# Editing an antibody Fv against a Burkholderia exported protein

The starting design was an antibody Fv set against a putative exported protein from Burkholderia, possibly just one domain of it. All structures here were predicted by computer, and the outcomes come from scoring their interfaces, not from experiments.

Target: MAKLAATVAGMHVIVAMTGKTAEVEITVYPVGQPQRRQPAVVKVQEYLDAGVSVEMILQHAMHLASTTVRTVAARHSVSALPEST

Starting design: VH: QVQLQQPGAELVKPGASVKLSCKASGYTFTTHYIHWVKQRPGHGLEWIGEIYAKYNYINYNEKIQKKATLTADKSSSTAFMQLSSLTSEDSAVYYCARSTIEGGFDVWGAGTTVTVSS VL: DILLTQSPAILSVSPGERVSFSCRASQSIGKYLHWYQQRTNGSPRLLIKYASTLESGIPSRFSGSGSGTDFTLSINSVESEDIANYYCQQDDSFVYTFGSGTKLEIK

Structure prediction before any mutation:
């Protein structure tokens, strides 16, 4: 299967496309832990029909997933900071 | 020409560590995964783990005792595997291989024969 | 994990015969199976990817078929240079597994 994988803010972020369906599976789990979550699934048939390559679809999905993971991590760090110094 | 260069042999003492190198040439190192595969004499192929240097991704085979630490140096296009706490069970040929994001290990190194003297 | 069972462990054939190698997966893996050849003292060599796609530079006497759980590698006329171990490998998970291998011998 086609797969892009990254380490982002202590998380494994994996975007994959099996080619059985026009879907991207997005899996996020902590580094050093077994993968236990069901993947999020995004339908991408419209992009395939438009001639967008699998690589470009996965790169876009990785960008969105990584941005989300970084945003969640930043919110946790900000909420832990003391108010105004 | 696409190549993965590995040293031919390493002789090490029990309990020591060894760092194996896999130097890539002839392609853009960060566009491919590097995999490590162990083969003991008379045994099949065992996948150890993979590294995707572009995004600092490392994944290990959870079914085997953790002996390996994978790293990569993008500036030298070189992947490394450090094996620790060596025993006679770690005596094997260790291959590196590459794959695209779509899979299939299309280029293999010649392998490094690690001998742990007892 | 996905287990790959290769049978038989050893195939003995005469030159020019057709031979088939079997690989069975413990669960459906679609077409995400690759075949490798490894000659004595050599590195593995990719033969077939995605069950049936012949890798560039591989002789046309090699072919692959199957999907789901049952996969076959075939050599339609065995040559002496085909003496090797043959391994299947699954590519439908984030952890890769190899089959136990089948050794091809020439009588």
């Amino acid at each position: 299967m086609a797969k892009l994988a990254a380490t982002v803010a202590g998380m494994h972020v994996i975007v994959a496309m099996t080619g059985k369906t026009a879907e991207v599976e997005i899996t996020v789990y902590p580094v050093g832990q077994p993968q236990r979550r069901q993947p999020a699934v995004v339908k991408v048939q419209e992009y395939l029909d438009a001639g967008v390559s699998v690589e470009m679809i996965l790169q876009h999905a990785m960008h969105l997933a990584s941005t989300t993971v970084r945003t969640v991590a930043a919110r946790h760090s900000v909420s832990a900071l003391p108010e105004s110094t | 020409q696409v190549q993965l260069q590995q040293p031919g042999a390493e002789l090490v003492k029990p309990g020591a560590s060894v760092k194996l190198s896999c130097k890539a040439s002839g392609y853009t190192f960060t566009t491919h995964y590097i995999h490590w595969v162990k083969q003991r004499p008379g045994h099949g192929l065992e996948w150890i783990g993979e590294i995707y240097a572009k995004y600092n991704y490392i994944n290990y085979n959870e079914k085997i005792q953790k002996k390996a630490t994978l790293t990569a140096d993008k500036s030298s296009s070189t992947a490394f595997m450090q094996l620790s706490s060596l025993t006679s069970e770690d005596s094997a040929v260790y291959y590196c291989a590459r794959s695209t994001i779509e899979g299939g290990f299309d280029v293999w190194g010649a392998g490094t024969t690690v001998t742990v003297s007892s | 994990d996905i287990l790959l069972t290769q049978s038989p462990a050893i195939l003995s054939v005469s030159p020019g015969e057709r031979v088939s190698f079997s690989c069975r997966a413990s669960q459906s893996i679609g077409k995400y199976l690759h075949w490798y050849q490894q000659r004595t003292n050599g590195s593995p060599r990719l033969l077939i990817k995605y069950a049936s796609t012949l890798e560039s530079g591989i002789p046309s006497r090699f072919s692959g078929s199957g999907s789901g759980t049952d996969f076959t590698l075939s050599i339609n006329s065995v040559e002496s240079e085909d003496i090797a171990n043959y391994y299947c490998q699954q590519d439908d998970s984030f952890v890769y597994t190899f089959g136990s291998g089948t050794k091809l011998e020439i009588k």

Numbering is sequential along each chain. Binder residues are marked VH or VL, and unmarked residues belong to the target.

The Fv sat over the target's N-terminus and the strand that follows. CDR-H2 lay along L4 to T7 and reached H12 and I14, while the VL loops gathered around M1. Between them, K3 met side chains from both chains. A script chose the edits, building each variant on the best design so far, called the template.

## Variant 1

Two VL edits came together: S to F at position 28, which had no regular contact with the target, and Y to F at position 96, which hydrogen-bonded to K3. Predicted binding was far weaker, and both were dropped.

The model could not place this variant with confidence. Losing the hydroxyl that held K3 is a plausible cause, though the added ring at VL position 28 may also have mattered.

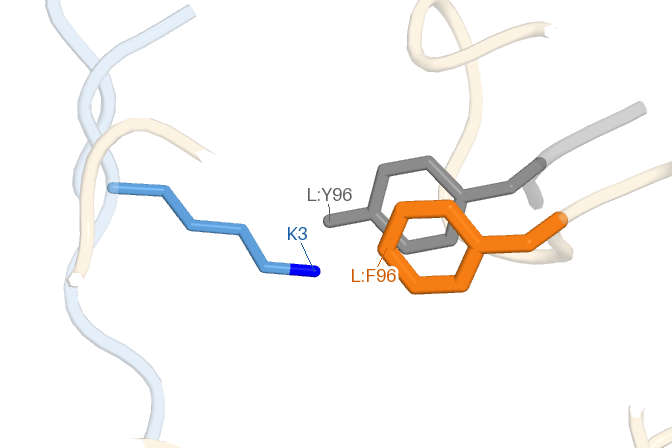
VL Y to F at position 96 beside K3, with the old side chain gray, the new one orange and the target blue. Only one of the repeated predictions is pictured each time, with dashes for its possible hydrogen bonds; some don't hold up in repeat predictions, and the text doesn't count them.

## Variant 2

The edit was Y to D at position 32 of VL, in CDR-L1. The tyrosine had rested against M1 and T18 and hydrogen-bonded to the backbone of T18 and G19. The change was predicted to be beneficial, giving a new template.

VL D32 stayed against M1 and now hydrogen-bonded to its backbone. A short acidic side chain may suit the start of the target chain, where a free amino group would carry positive charge.

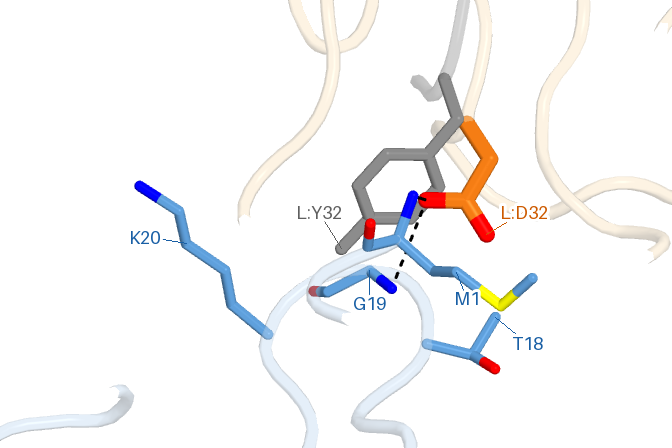
VL Y to D at position 32, with M1, T18, G19 and K20.

## Variant 3

This variant made two VH edits, Y to F at position 33 and I to V at position 101. VH Y33 had touched K3 and hydrogen-bonded to the backbone of K3 and A5. VH I101 had paired backbones with K3 and contacted L4 and E55. The combination was predicted to be neutral, so the template stayed.

VH F33 lay against K3, L4 and A5, and VH V101 kept the isoleucine's contacts. Nonpolar contact may have offset the lost hydroxyl bonds.

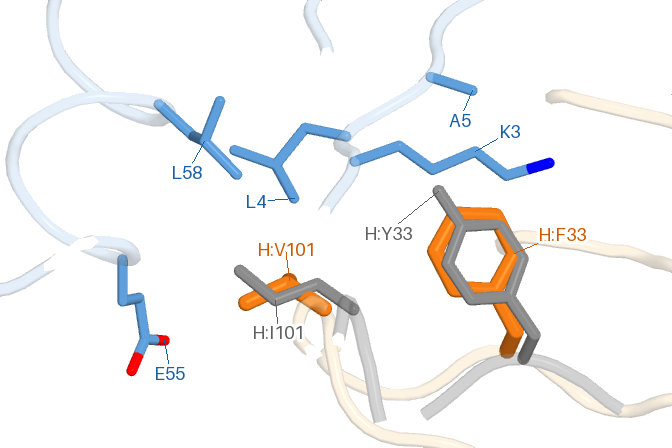
VH I to V at position 101 and Y to F at position 33, with K3, L4, A5, E55 and L58.

## Variant 4

In CDR-H3, VH G103 only grazed M1. The edit, G to S at position 103, proved inferior by the score and was discarded.

The serine found no lasting partner, and VL F94 lost contact with M1 and K3, although K3 picked up contacts elsewhere. Even a small side chain here may disturb the fit around the N-terminus.

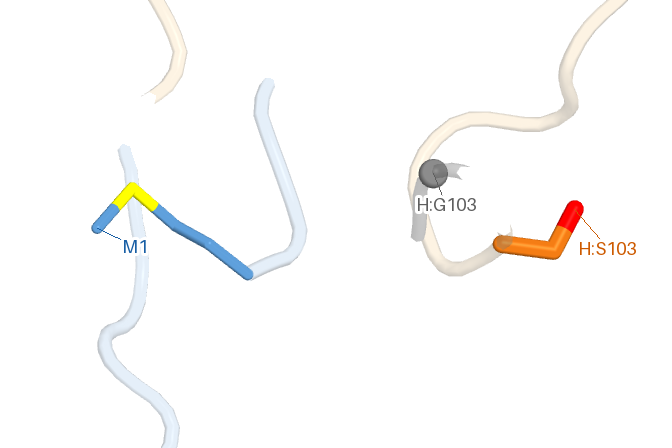
VH G to S at position 103, near M1.

## Variant 5

Next came E to R at position 50 of VH, replacing a glutamate that formed a salt bridge with K3. By the model, this variant was much less likely to bind, and it was set aside.

The arginine merely brushed A5, and the Fv settled into a different pose. CDR-H2 found E55 and Q59, but VH Y33 left K3 and VH Y55 left A5 and A6. Reversing the charge probably made the site inhospitable to the target's lysine.

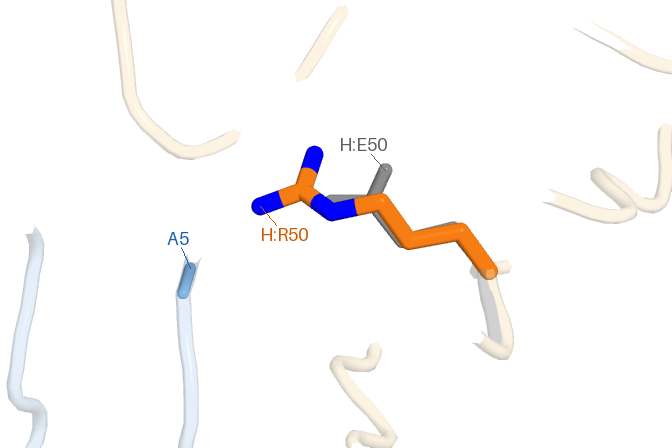
VH E to R at position 50 near A5, with the template overlaid on the variant's pose.

## Variant 6

VH received Y to Q at position 52, where the ring lay against L4, and G to R at position 103, at the edge of M1. The pair was predicted to be strongly deleterious and was not kept.

VH Q52 made no consistent contact, while VH R103 pressed its positive charge close to K3. The Fv moved, and CDR-H2 lost its hydrogen bonds to T7. Repulsion and the loss of cover for L4 could both have contributed.

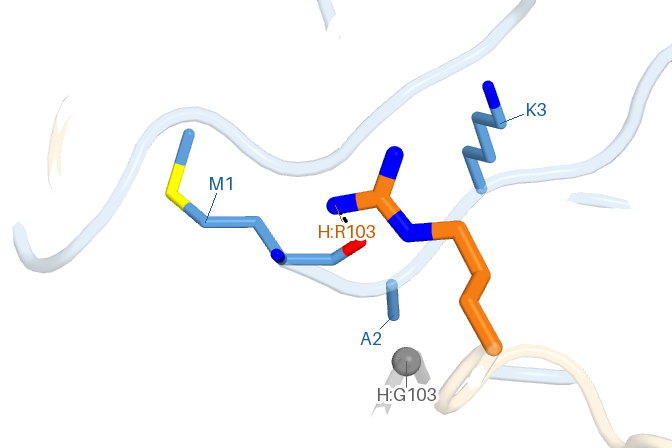
VH G to R at position 103, with M1, A2 and K3.

## Variant 7

The edit E to D at position 102 of VH shortened a side chain that lightly touched M1, A2 and V54. Predicted binding was weaker, leaving the template in place.

The aspartate still skimmed M1 and A2 but no longer reached V54. Reach toward that helix may matter, though so faint a contact is a thin explanation.

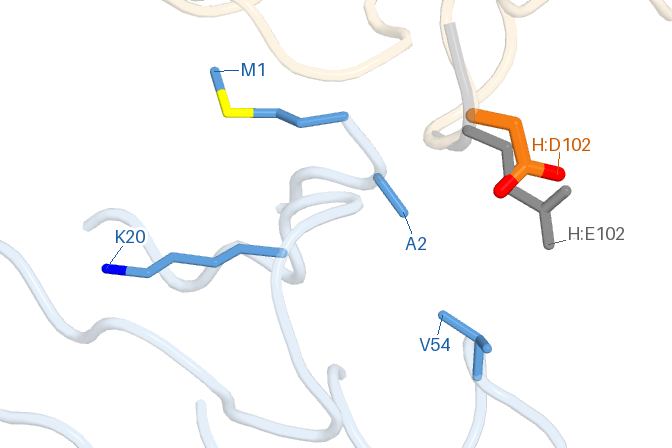
VH E to D at position 102, with M1, A2, K20 and V54.

## Variant 8

VH N59, in CDR-H2, had only a glancing contact with Y29. The edit N to Y at position 59 left predicted binding essentially unchanged and was not adopted.

The tyrosine met Y29 just as lightly, so the extra bulk apparently found nothing useful to do.

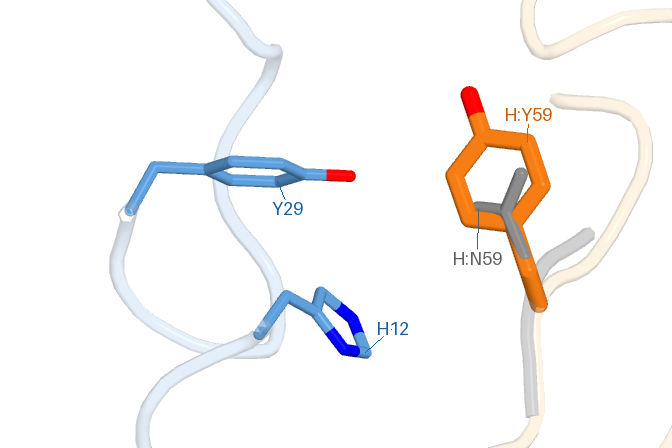
VH N to Y at position 59, with H12 and Y29.

## Variant 9

Two VH residues were edited: Y to V at position 57 and I to T at position 101. VH Y57 had spanned A5, A6, H12 and I14, while VH I101 met L4, E55 and the backbone of K3. The result was far inferior by the score and was rejected.

No reliable pose emerged. Valine probably cannot cover what the ring did, and threonine puts a polar group beside L4, but the two effects cannot be separated.

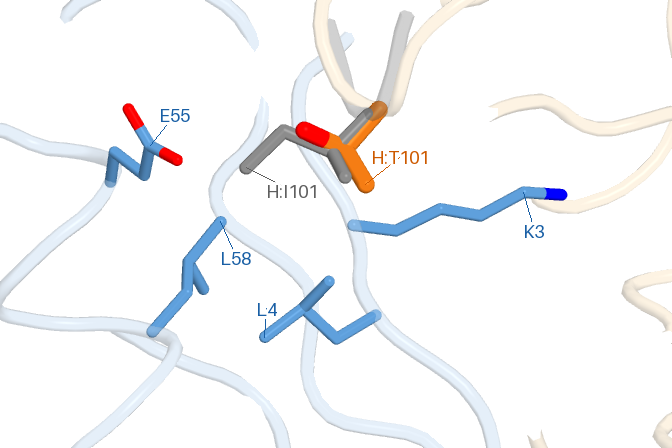
VH I to T at position 101, with K3, L4, E55 and L58.

## Variant 10

This variant combined N to D at position 59 and E to Y at position 102, both in VH. The old residues had been in faint contact, the first with Y29 and the second with M1, A2 and V54. The model rated it more likely to bind, and it became the template.

VH D59 hydrogen-bonded to Y29, VH Y102 settled against A2 and V54, and VH Y55 gained contact with L4. A carboxylate is a good acceptor for a tyrosine hydroxyl, and a ring suits small nonpolar neighbors. Either edit could account for the gain.

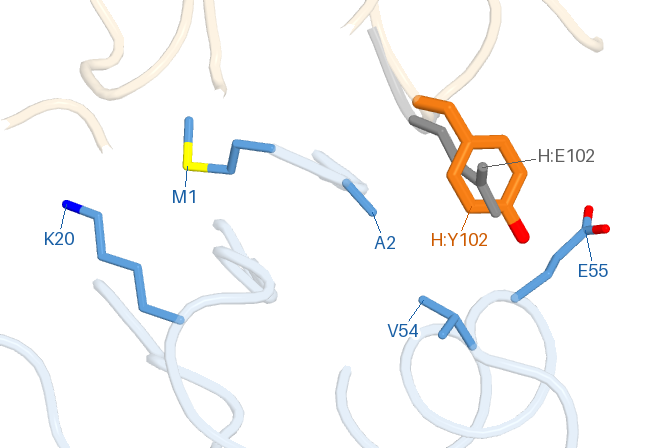
VH E to Y at position 102, with M1, A2, K20, V54 and E55.

## Variant 11

VH took Y to F at position 33, N to D at position 56 and T to S at position 100, while VL took K to N at position 31. VH Y33 had held K3 and A5, and the backbone of VH N56 bonded to T7. The other two had no persistent contact. Predicted binding was stronger, and all four edits entered the template.

VH F33 rested on K3 and A5, and VH D56 kept the T7 bond. VH S100 stayed clear of the target, VL N31 just reached G19, and VH Y55 lost L4. These contacts do not clearly explain the improvement.

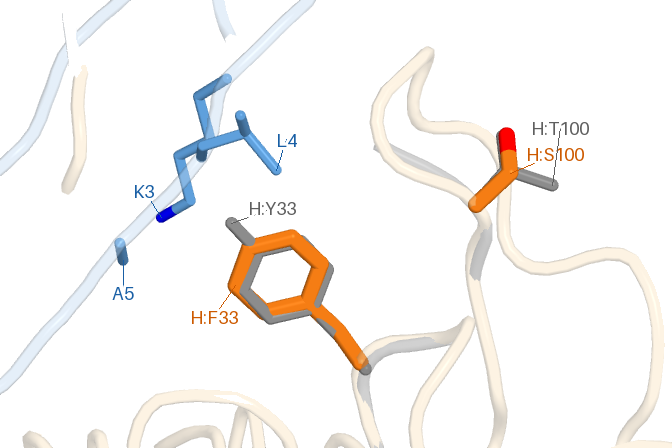
VH Y to F at position 33 and T to S at position 100, with K3, L4 and A5.

## Variant 12

The VH edits were Y to L at position 57, I to Q at position 58 and D to Y at position 59, joined in VL by Y to F at position 50. The VH trio had all contacted H12, with VH Y57 also covering A5, A6 and I14, and VH D59 bonding to Y29. VL Y50 had brushed M1 and A2. The set was predicted to be highly deleterious and was abandoned.

The Fv was repositioned. VH L57 now met L4, A6 and M62, VH Q58 paired backbones with T7, and VH Y59 took over A5, A6 and H12. VL F50 was out of contact, and the salt bridge from VH E50 to K3 disappeared. The original CDR-H2 residues may have helped hold the loop in register.

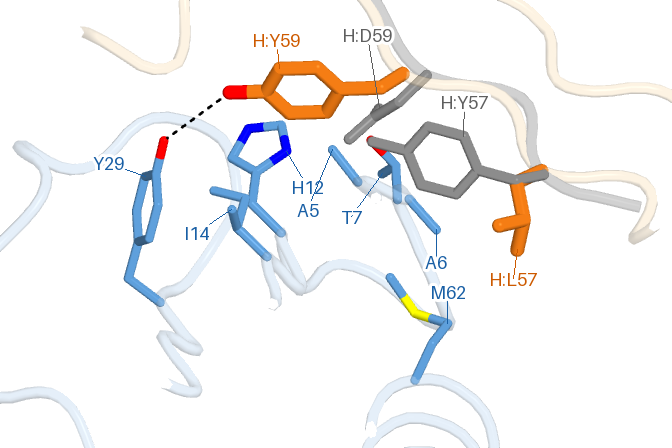
VH Y to L at position 57 and D to Y at position 59, with the template overlaid on the variant's pose, near A5, A6, T7, H12, I14, Y29 and M62.

## Variant 13

Here VH had I to F at position 101, and VL had S to E at position 28, D to E at position 32 and F to Y at position 94. VH I101 had contacted K3, L4 and E55, VL S28 had grazed K20, and VL D32 had bonded to M1 and G19. VL F94 had nestled among M1, K3, I14, A16, T27 and Q35. By the model, binding became far less likely, and the template stood.

VH F101 lost L4, VL E28 touched nothing consistently, and VL E32 lost G19. VL Y94 hydrogen-bonded to T27 but otherwise kept only I14. Its hydroxyl may fit poorly in that largely nonpolar pocket, though no edit can be blamed alone.

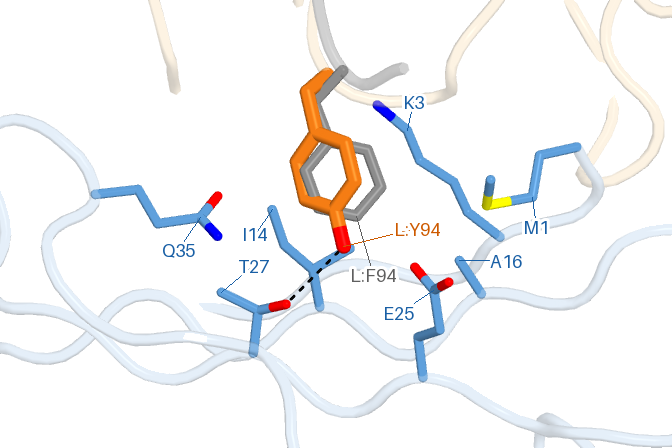
VL F to Y at position 94, with M1, K3, I14, A16, E25, T27 and Q35.

## Variant 14

The edit was G to D at position 30 of VL, where the glycine lay in slight contact with G19 and K20. The score barely moved, and the edit was not retained.

VL D30 formed a salt bridge with K20, but VL D92 lost its own, and the hydrogen bonds to the backbone of G19 and E55 vanished. The lysine seems simply to have traded partners.

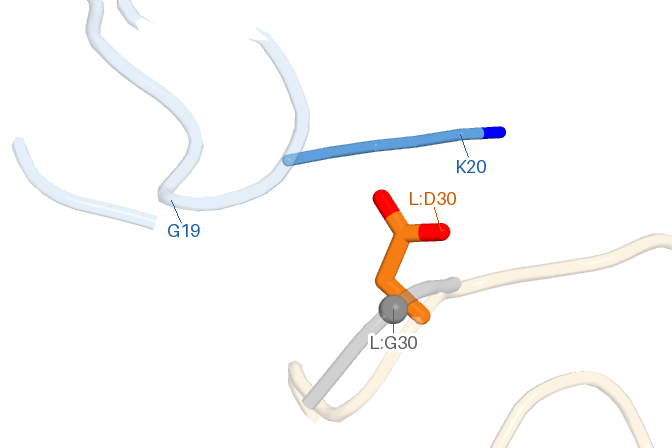
VL G to D at position 30, with G19 and K20.

## Variant 15

Two edits fell in VL's third CDR: D to L at position 91 and F to T at position 94. VL D91 had hydrogen-bonded to the M1 backbone, and VL F94 had filled the pocket between M1 and I14. This variant was inferior by the score, so neither was carried forward.

VL L91 only skimmed M1 and K3, and VL T94 made faint contact with I14, Y29 and Q35. Losing both a polar anchor and a space-filling ring probably loosened the fit.

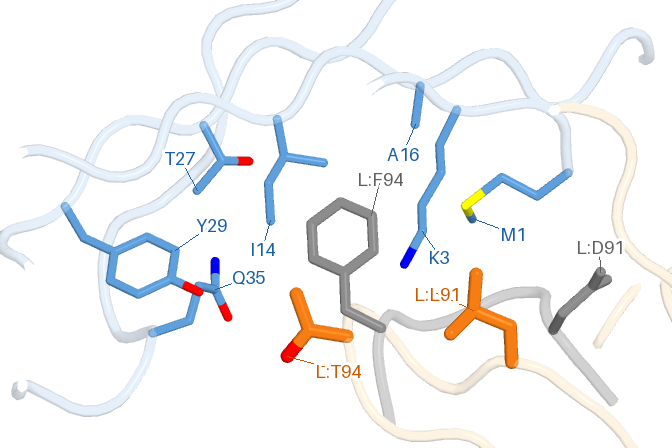
VL F to T at position 94 and D to L at position 91, with M1, K3, I14, A16, T27, Y29 and Q35.

## The final design

Variant 11 was the overall best, with a confidently modelled interface and far stronger predicted binding than the start. It carried VL D32 from variant 2, VH D59 and Y102 from variant 10, and its own VH F33, D56 and S100 and VL N31.

Final design: VH: QVQLQQPGAELVKPGASVKLSCKASGYTFTTHFIHWVKQRPGHGLEWIGEIYAKYDYIDYNEKIQKKATLTADKSSSTAFMQLSSLTSEDSAVYYCARSSIYGGFDVWGAGTTVTVSS VL: DILLTQSPAILSVSPGERVSFSCRASQSIGNDLHWYQQRTNGSPRLLIKYASTLESGIPSRFSGSGSGTDFTLSINSVESEDIANYYCQQDDSFVYTFGSGTKLEIK

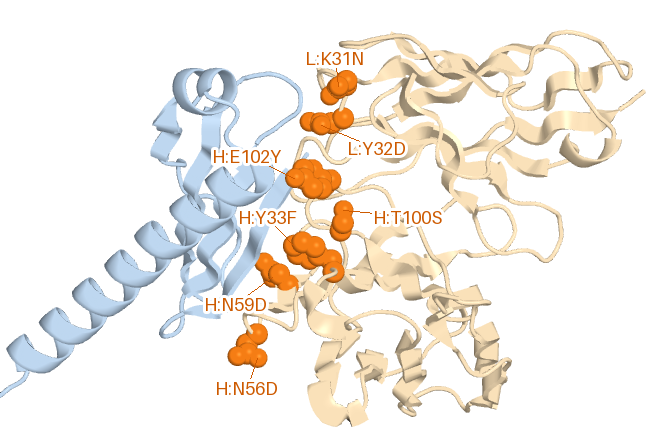
The final complex, with the target pale blue, the binder pale orange and the side chains that differ from the start as orange spheres.

## What this target wants

The predictions favor acidic and hydrogen-bonding partners around the target's N-terminus: VH E50 and VL Y96 for K3, and VL D32 and D91 for M1. Farther out, VL D92 paired with K20 and VH D59 with Y29. The clearest single-edit evidence supports VH E50 and VL D32.

They also favor rings over the nonpolar surfaces: VH Y52 on L4, VH Y55 and Y57 along A5 and A6, VL F94 between M1 and I14, and VH Y102 against A2 and V54. These preferences rest mostly on modelled contacts and combined edits. Tyrosine or phenylalanine served at VH position 33, and isoleucine or valine at VH position 101, whose backbone paired with K3.

The model argues against positive charge near K3, replacing VH G103, shortening the side chain at VH position 102, and probably trading away the rings at VH position 57 or VL position 94. A second acid for K20 brought no predicted gain.